# Substitutions in a nanobody against a Shewanella nuclease

The target is a nuclease from Shewanella: MSDAVWYLYMIRCRQGQLYTGITTDIARRFKEHQTGGAKAAKYLKGKGPLKLCYQEQVGNHSAALKREIVVKKLNKNAKLALIQSDAS

The starting nanobody, numbered sequentially along its chain: EVQLVESGGGVVQPGGSLRLSCAASGFTFSNRNLYWYRQAAGIERELIASILSDGTPIYVDSVKGRFTISRDNSENTMYLQMNSLRAEDTGLYYCAARRRISPYGYSQYWGQGTLVTVSS

Computed backbone of the complex, before any changes:
Amino acid sequence: MSDAVWYLYMIRCRQGQLYTGITTDIARRFKEHQTGGAKAAKYLKGKGPLKLCYQEQVGNHSAALKREIVVKKLNKNAKLALIQSDAS
Amino acid sequence: EVQLVESGGGVVQPGGSLRLSCAASGFTFSNRNLYWYRQAAGIERELIASILSDGTPIYVDSVKGRFTISRDNSENTMYLQMNSLRAEDTGLYYCAARRRISPYGYSQYWGQGTLVTVSS
């Protein structure tokens, strides 16, 4: 019953691995992953430095969960296309 | 400056079709991912479709099979073909694009929205 807006984000690890997650607060969640404590995703521990390489607004929690499934199923090339953009 | 202008909204009956357009300027269109969002009354904007720079479309389940996102890079225009429209599709439809503003951050640009009303 939350009115919170959910986001999807992707993190690039040192070796180029990509991690996908959802959250209502990207800055908080990324800091938790960077810190590496109990709140950090197990997959990301020891794989720093971490780089937040993609973020998008999704909608409510149900929408974010569904979007997360879709994005996780993308092959590597499609995930790379998703995160690439012109900085200018 | 970045500009996104949606058009093509209107009033249709259930089962009907509409084609929305998003005319873009102020950035290199062909190398950007593009997005359609929908906002129903009393609800936050929700992502419904995206089209990647390589042309790959991604849909939410509620529109998959009924809506088709496409892009025409020569015209700097993205489209949303909406078929088999239902009352729950009523809402304000926005296109969006993203601009990287730092190695770690993006700014999201929105159009003004185009209204779609599905009513009998």
């Amino acid at each position: 019953m939350s009115d919170a807006v959910w986001y999807l984000y992707m993190i690039r690890c040192r070796q180029g691995q990509l991690y996908t997650g959802i959250t209502t607060d990207i800055a908080r969640r990324f800091k938790e992953h960077q810190t590496g404590g109990a709140k950090a995703a197990k997959y990301l521990k020891g794989k720093g430095p971490l780089k937040l390489c993609y973020q998008e607004q999704v909608g409510n929690h149900s929408a974010a969960l569904k979007r997360e499934i879709v994005v996780k199923k993308l092959n590597k090339n499609a995930k790379l296309a998703l995160i690439q953009s012109d900085a200018s | 400056e970045v500009q996104l202008v949606e058009s093509g909204g209107g009033v249709v009956q259930p089962g009907g079709s509409l084609r929305l357009s998003c005319a873009a300027s102020g950035f290199t269109f062909s190398n950007r991912n593009l997005y359609w969002y929908r906002q129903a009354a009393g609800i936050e904007r929700e992502l419904i479709a995206s089209i990647l720079s390589d042309g790959t479309p991604i849909y939410v389940d509620s529109v998959k099979g009924r809506f088709t996102i496409s892009r025409d890079n020569s015209e700097n225009t993205m489209y949303l073909q909406m078929n088999s429209l239902r009352a729950e599709d009523t809402g304000l439809y926005y296109c969006a694009a993203r601009r990287r503003i730092s190695p770690y951050g993006y700014s999201q640009y929105w159009g003004q929205g185009t209204l779609v009303t599905v009513s009998s």

All structures and binding effects here come from computation, not measurement.

Trial 1. The binder changes N to D at position 31 and Y to A at 104. N31 grazes target Q84 and S85, and Y104 grazes target L52 and Q55. Engineered into the starting baseline, the substitutions are predicted to loosen binding. No reliable pose emerges, and such faint original contacts do not explain the loss.

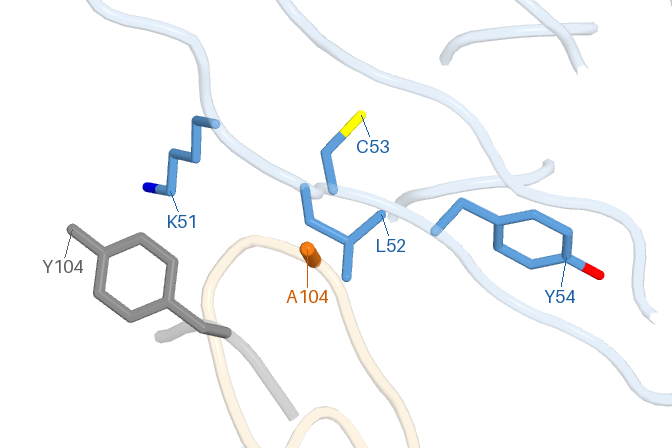
Y to A at 104, overlaid on the baseline pose, with the old side chain gray, the new one orange and target K51 to Y54 blue. These views use one predicted model apiece and draw its polar contacts as dashes; only those that persist from model to model count as bonds in the text.

Trial 2. Y to I at position 35 accompanies I to E at 58. Y35 hydrogen-bonds to target Y54, while I58 rests against target R67, V70 and L74. The pair yields a looser predicted binder. Its placement is uncertain, but losing a hydrogen bond or putting charge beside nonpolar side chains could each be costly.

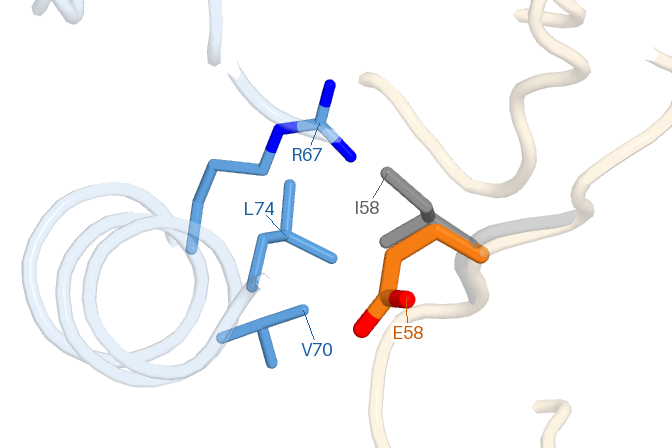
I to E at 58, overlaid on the baseline pose beside target R67, V70 and L74.

Trial 3. T to N at position 28, which has no lasting target contact, joins Y to F at 35, the partner of target Y54. This variant is expected to bind less tightly than the baseline. It has no dependable pose. Phenylalanine keeps the ring but lacks the hydroxyl, suggesting that the hydrogen bond matters, though position 28 may contribute.

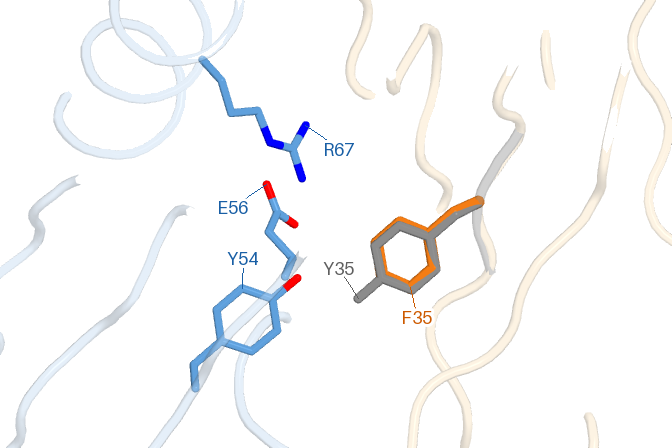
Y to F at 35, overlaid on the baseline pose near target Y54, E56 and R67.

Trial 4. L to M at position 52 comes with Y to D at 104. The leucine packs against target A78 and L82, and the tyrosine brushes target L52 and Q55. The substitutions roughly preserve predicted binding, and the baseline stays. M52 only skims target E56, Q57 and R67, while D104 keeps the light contacts. Gains elsewhere, including a salt bridge from binder R32 to target D86, may offset lost packing against target L74 and L82.

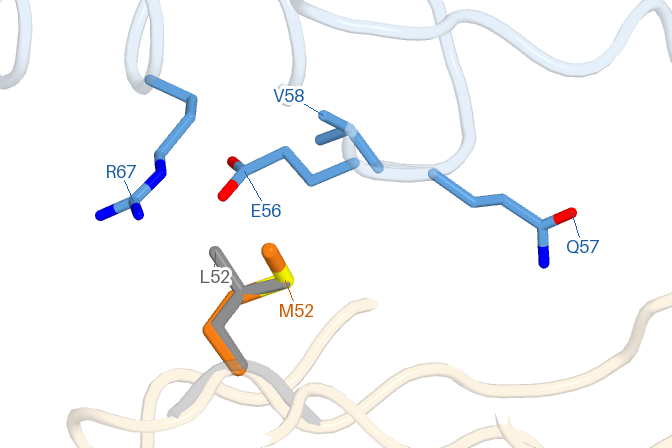
L to M at 52 near target E56, Q57 and R67, with the old binder overlaid on the new pose.

Trial 5. N to E at position 31 and L to D at 52 replace a residue grazing target Q84 and S85 and one lying against target A78 and L82. Applied together, they yield a looser binder in the model. No clear pose results, but aspartate is plausibly a poor match for that nonpolar patch, since burying a charge strips it of water.

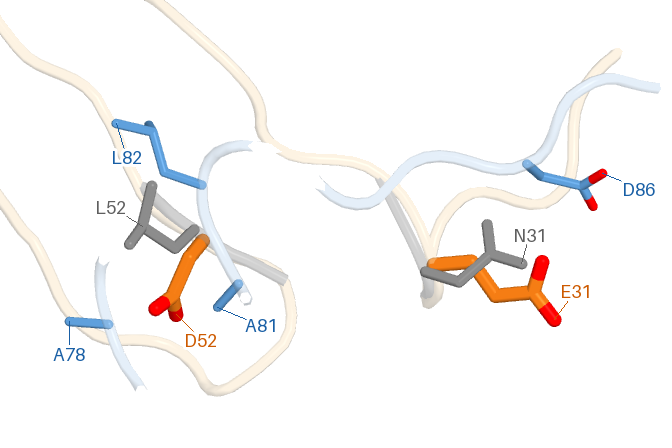
L to D at 52 and N to E at 31, overlaid on the baseline pose near target A78, L82 and D86.

Trial 6. The substitutions are N to T at position 31, N to Q at 33 and Y to F at 106. N31 brushes target Q84 and S85; N33 and Y106 hydrogen-bond to the backbones of target L82 and C53, respectively. The variant is predicted to bind less tightly than the baseline. Its pose is unresolved, though a longer amide or a missing hydroxyl could break either bond.

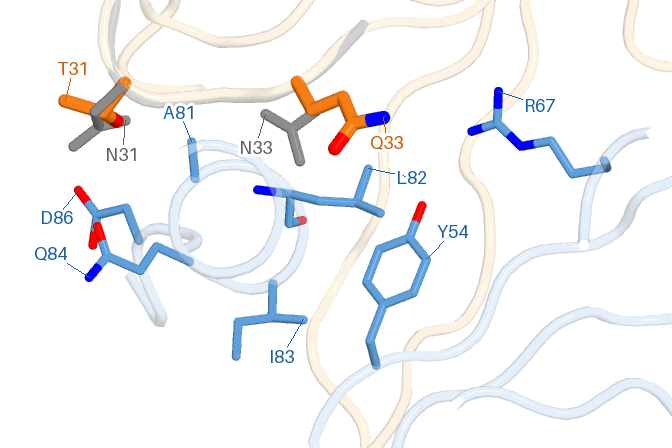
N to Q at 33 and N to T at 31, overlaid on the baseline pose near target Y54, L82 and Q84.

Trial 7. S to P at position 53 is paired with R to V at 99. The old residues lightly touch target A81 and S88, respectively. Built into the baseline, the pair loosens computed binding. There is no trustworthy pose, and these marginal contacts leave the cause unclear.

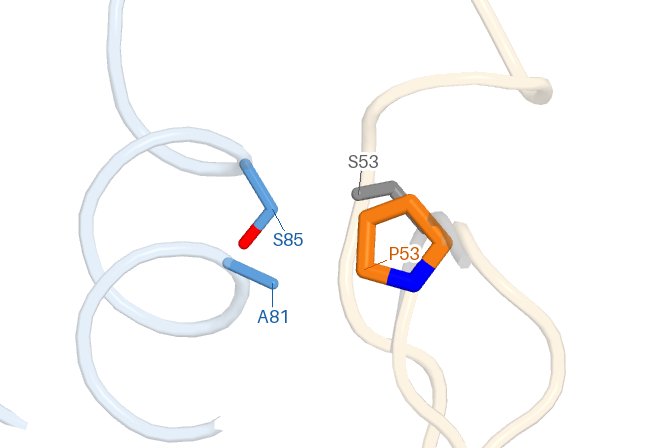
S to P at 53, with target A81 and S85.

Trial 8. L to R at position 52 comes with R to T at 98. The leucine contacts target A78 and L82, while R98 hydrogen-bonds to the backbone of target Q55 and lies along Q55 and E56. These changes yield a looser predicted binder. Without a reliable pose, both a bulky charge at 52 and the shorter reach at 98 remain possible causes.

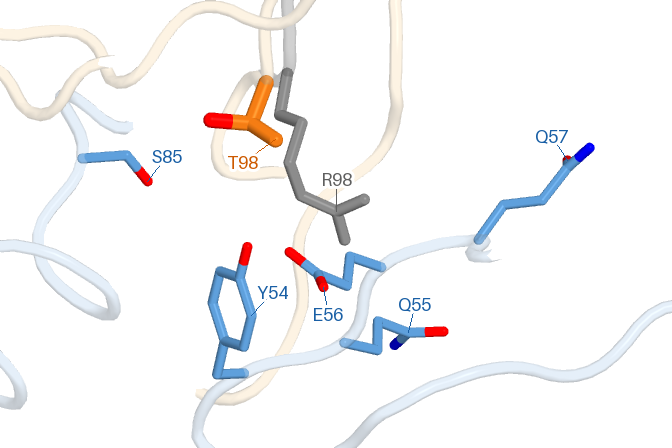
R to T at 98, overlaid on the baseline pose near target Q55, E56 and Q57.

Trial 9. S to P at position 53 now accompanies G to D at 105. The serine grazes target A81, and the glycine grazes target Q55. This variant is expected to bind more tightly and becomes the baseline. P53 packs against target S85 and binder Y104 against target L52, although binder N33 and R98 lose some packing. D105 still only brushes target Q55. Proline may steady its loop, and the contrast with trial 7 suggests that V99 hurts, D105 helps, or both.

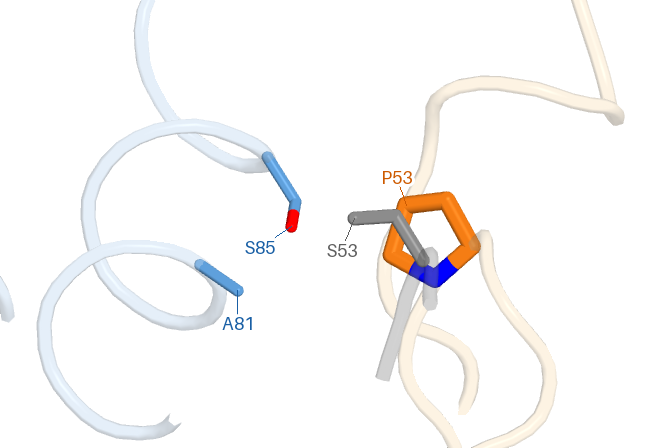
S to P at 53, with target A81 and S85.

Trial 10. The binder changes N to R at position 31, R to G at 98 and Y to S at 106. N31 skims target S85, R98 engages target Q55 and E56 and forms a salt bridge with D86, and Y106 lies against target Q55 and D86. Engineered into the baseline, the substitutions loosen predicted binding. The pose shifts, R31 and G98 make no lasting contact, and S106 only grazes target Y7 and Q55. Removing two large interface side chains is the likely cost.

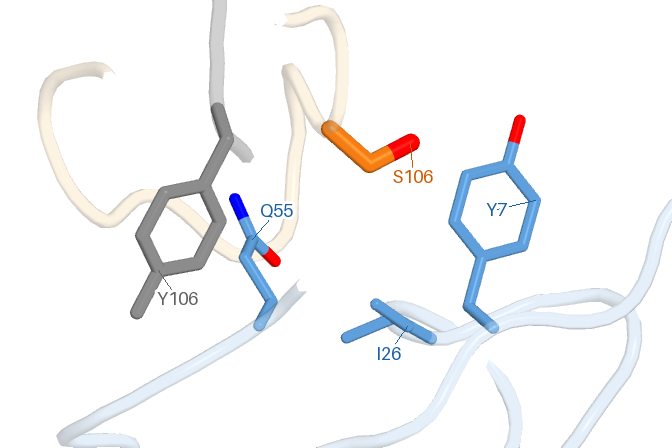
Y to S at 106 near target Y7, I26 and Q55, with the old binder overlaid on the new pose.

Trial 11. N to T at position 31 joins L to V at 52. The asparagine brushes target S85, and the leucine rests on target L82. The pair yields a far tighter predicted binder and is carried forward. T31 remains peripheral, but V52 contacts both A81 and L82 of the target, and binder I58 also reaches L82. The compact valine may fit this helix more closely, though its effect is not separated from that of T31.

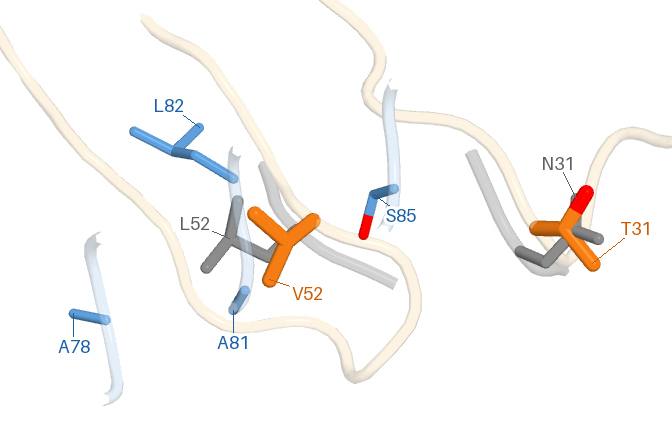
L to V at 52 and N to T at 31, with target A78, A81, L82 and S85.

Trial 12. I to E at position 58 accompanies Y to F at 106. I58 contacts target L82, while Y106 packs against target Q55 and D86 and hydrogen-bonds to the latter. The variant is expected to bind far less tightly than the baseline. E58 now meets target L74, F106 lies against target L52, C53 and Q55, and binder Y104 loses packing and a backbone hydrogen bond. Charge beside a leucine and the missing hydroxyl may both contribute.

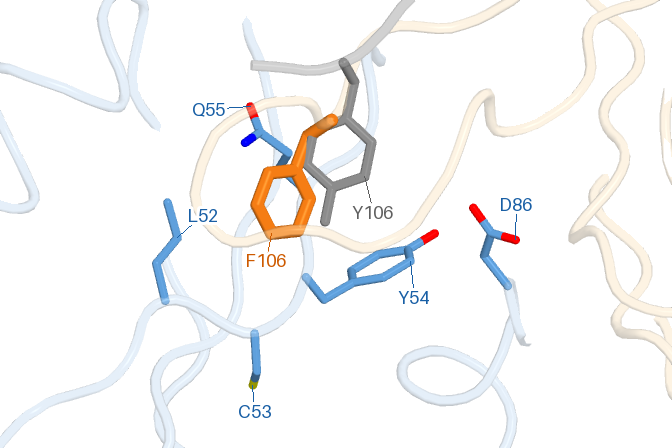
Y to F at 106, with target L52, C53, Q55 and D86.

Trial 13. R to I at position 32 comes with P to L at 53. R32 grazes target S85 and S88, and P53 sits against S85. Introduced into the baseline, the substitutions greatly loosen modelled binding. I32 has no steady partner, L53 moves to target Q84, and binder N33 and Y104 lose hydrogen bonds. Losing proline's rigidity or a polar residue near the target's tail could unsettle the interface.

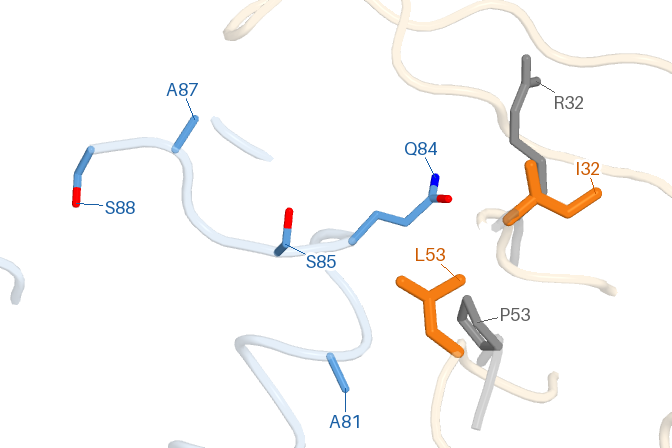
R to I at 32 and P to L at 53, with target Q84, S85 and S88.

Trial 14. The substitutions are R to Q at position 32, D to R at 105 and Y to P at 106. R32 brushes target S85 and S88, D105 brushes target Q55, and Y106 engages target Q55 and D86. Together they yield a tighter predicted binder, which becomes the baseline. Q32 hydrogen-bonds to target S88, while R105 and P106 only skim target Q55. The pose shifts: binder I101 gains packing against target L52 and binder R98 bonds to the backbone of target I83, as some contacts with target S85 and L82 disappear. The benefit may come from a rearranged CDR3, the third binding loop, but no substitution can be credited alone.

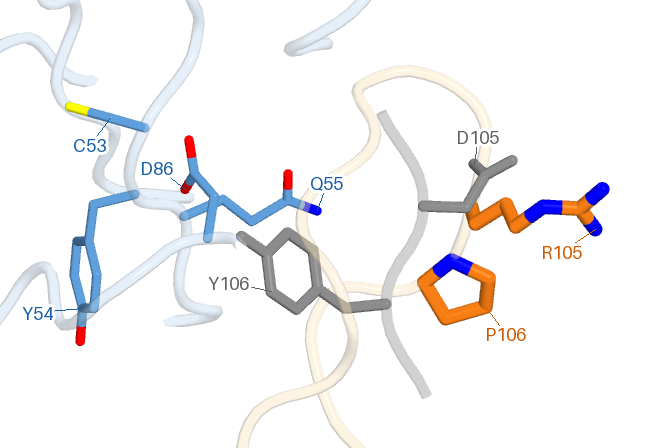
Y to P at 106 and D to R at 105, with target C53, Q55 and D86.

Trial 15. The binder changes R to T at position 98, I to L at 101 and P to Q at 106. R98 engages target I83 and Q84, I101 lies along target L52 to Q55, and P106 grazes Q55. This variant is predicted to bind far less tightly than the baseline. In a shifted pose, Q106 packs against target Q55, but T98 only brushes target D86 and L101 has no lasting contact. Binder S102 and P103 also lose contacts, suggesting that the loop's fit is disrupted.

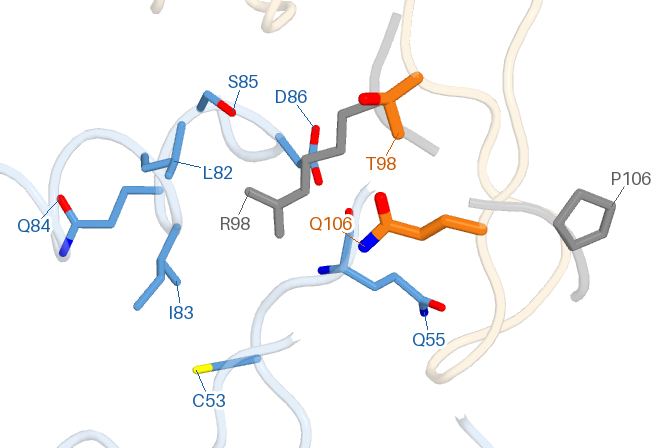
R to T at 98 and P to Q at 106, with target Q55, I83, Q84 and D86.

Trial 16. Y to I at position 35 joins V to I at 52. Y35 hydrogen-bonds to target Y54 and rests on E56, while V52 contacts target A81 and L82. Engineered into the baseline, the pair greatly loosens predicted binding. I52 still meets the target, at A78 and L82, but I35 makes no steady contact. Losing the tyrosine is the likelier cause, consistent with trials 2 and 3.

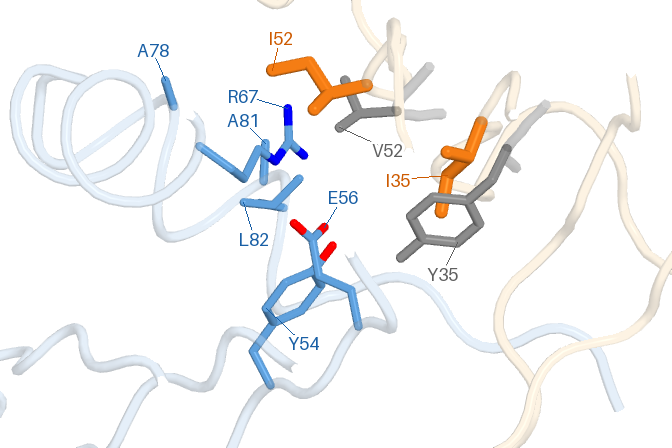
V to I at 52 and Y to I at 35, with target Y54, E56, A78 and L82.

The best design comes from trial 14 and is predicted to bind far more tightly than the start, with a confidently modelled interface. It carries T31, Q32, V52, P53, R105 and P106: EVQLVESGGGVVQPGGSLRLSCAASGFTFSTQNLYWYRQAAGIERELIASIVPDGTPIYVDSVKGRFTISRDNSENTMYLQMNSLRAEDTGLYYCAARRRISPYRPSQYWGQGTLVTVSS

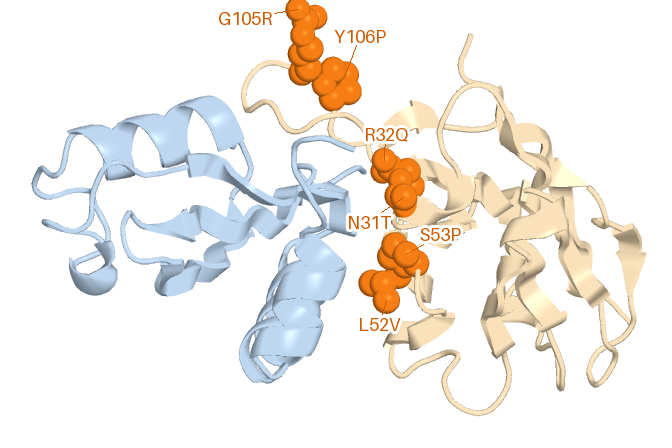
The final complex, with the target pale blue, the binder pale orange and side chains that differ from the start as orange spheres.

The predictions favor a binder that holds both the target's strand from L52 to V58 and its last helix and tail. Along the strand, binder Y35 offers a hydroxyl to target Y54, framework residues Y37, L47 and W110 engage target Q57 and V58, and CDR3 supplies nonpolar packing through I101 and P103 and hydrogen bonds through S102, S107 and Q108. At the helix and tail, they favor a compact nonpolar side chain at binder position 52, proline at 53, hydrogen-bonding amides at 32 and 33, and a long arginine at 98.

They disfavor charge at binder position 52, glutamate at 58, and replacing Y35 or shortening R98. Position 106 appears to depend on context, with proline accepted alongside Q32 and R105. Because every trial combines substitutions, these preferences are inferences about residues acting together.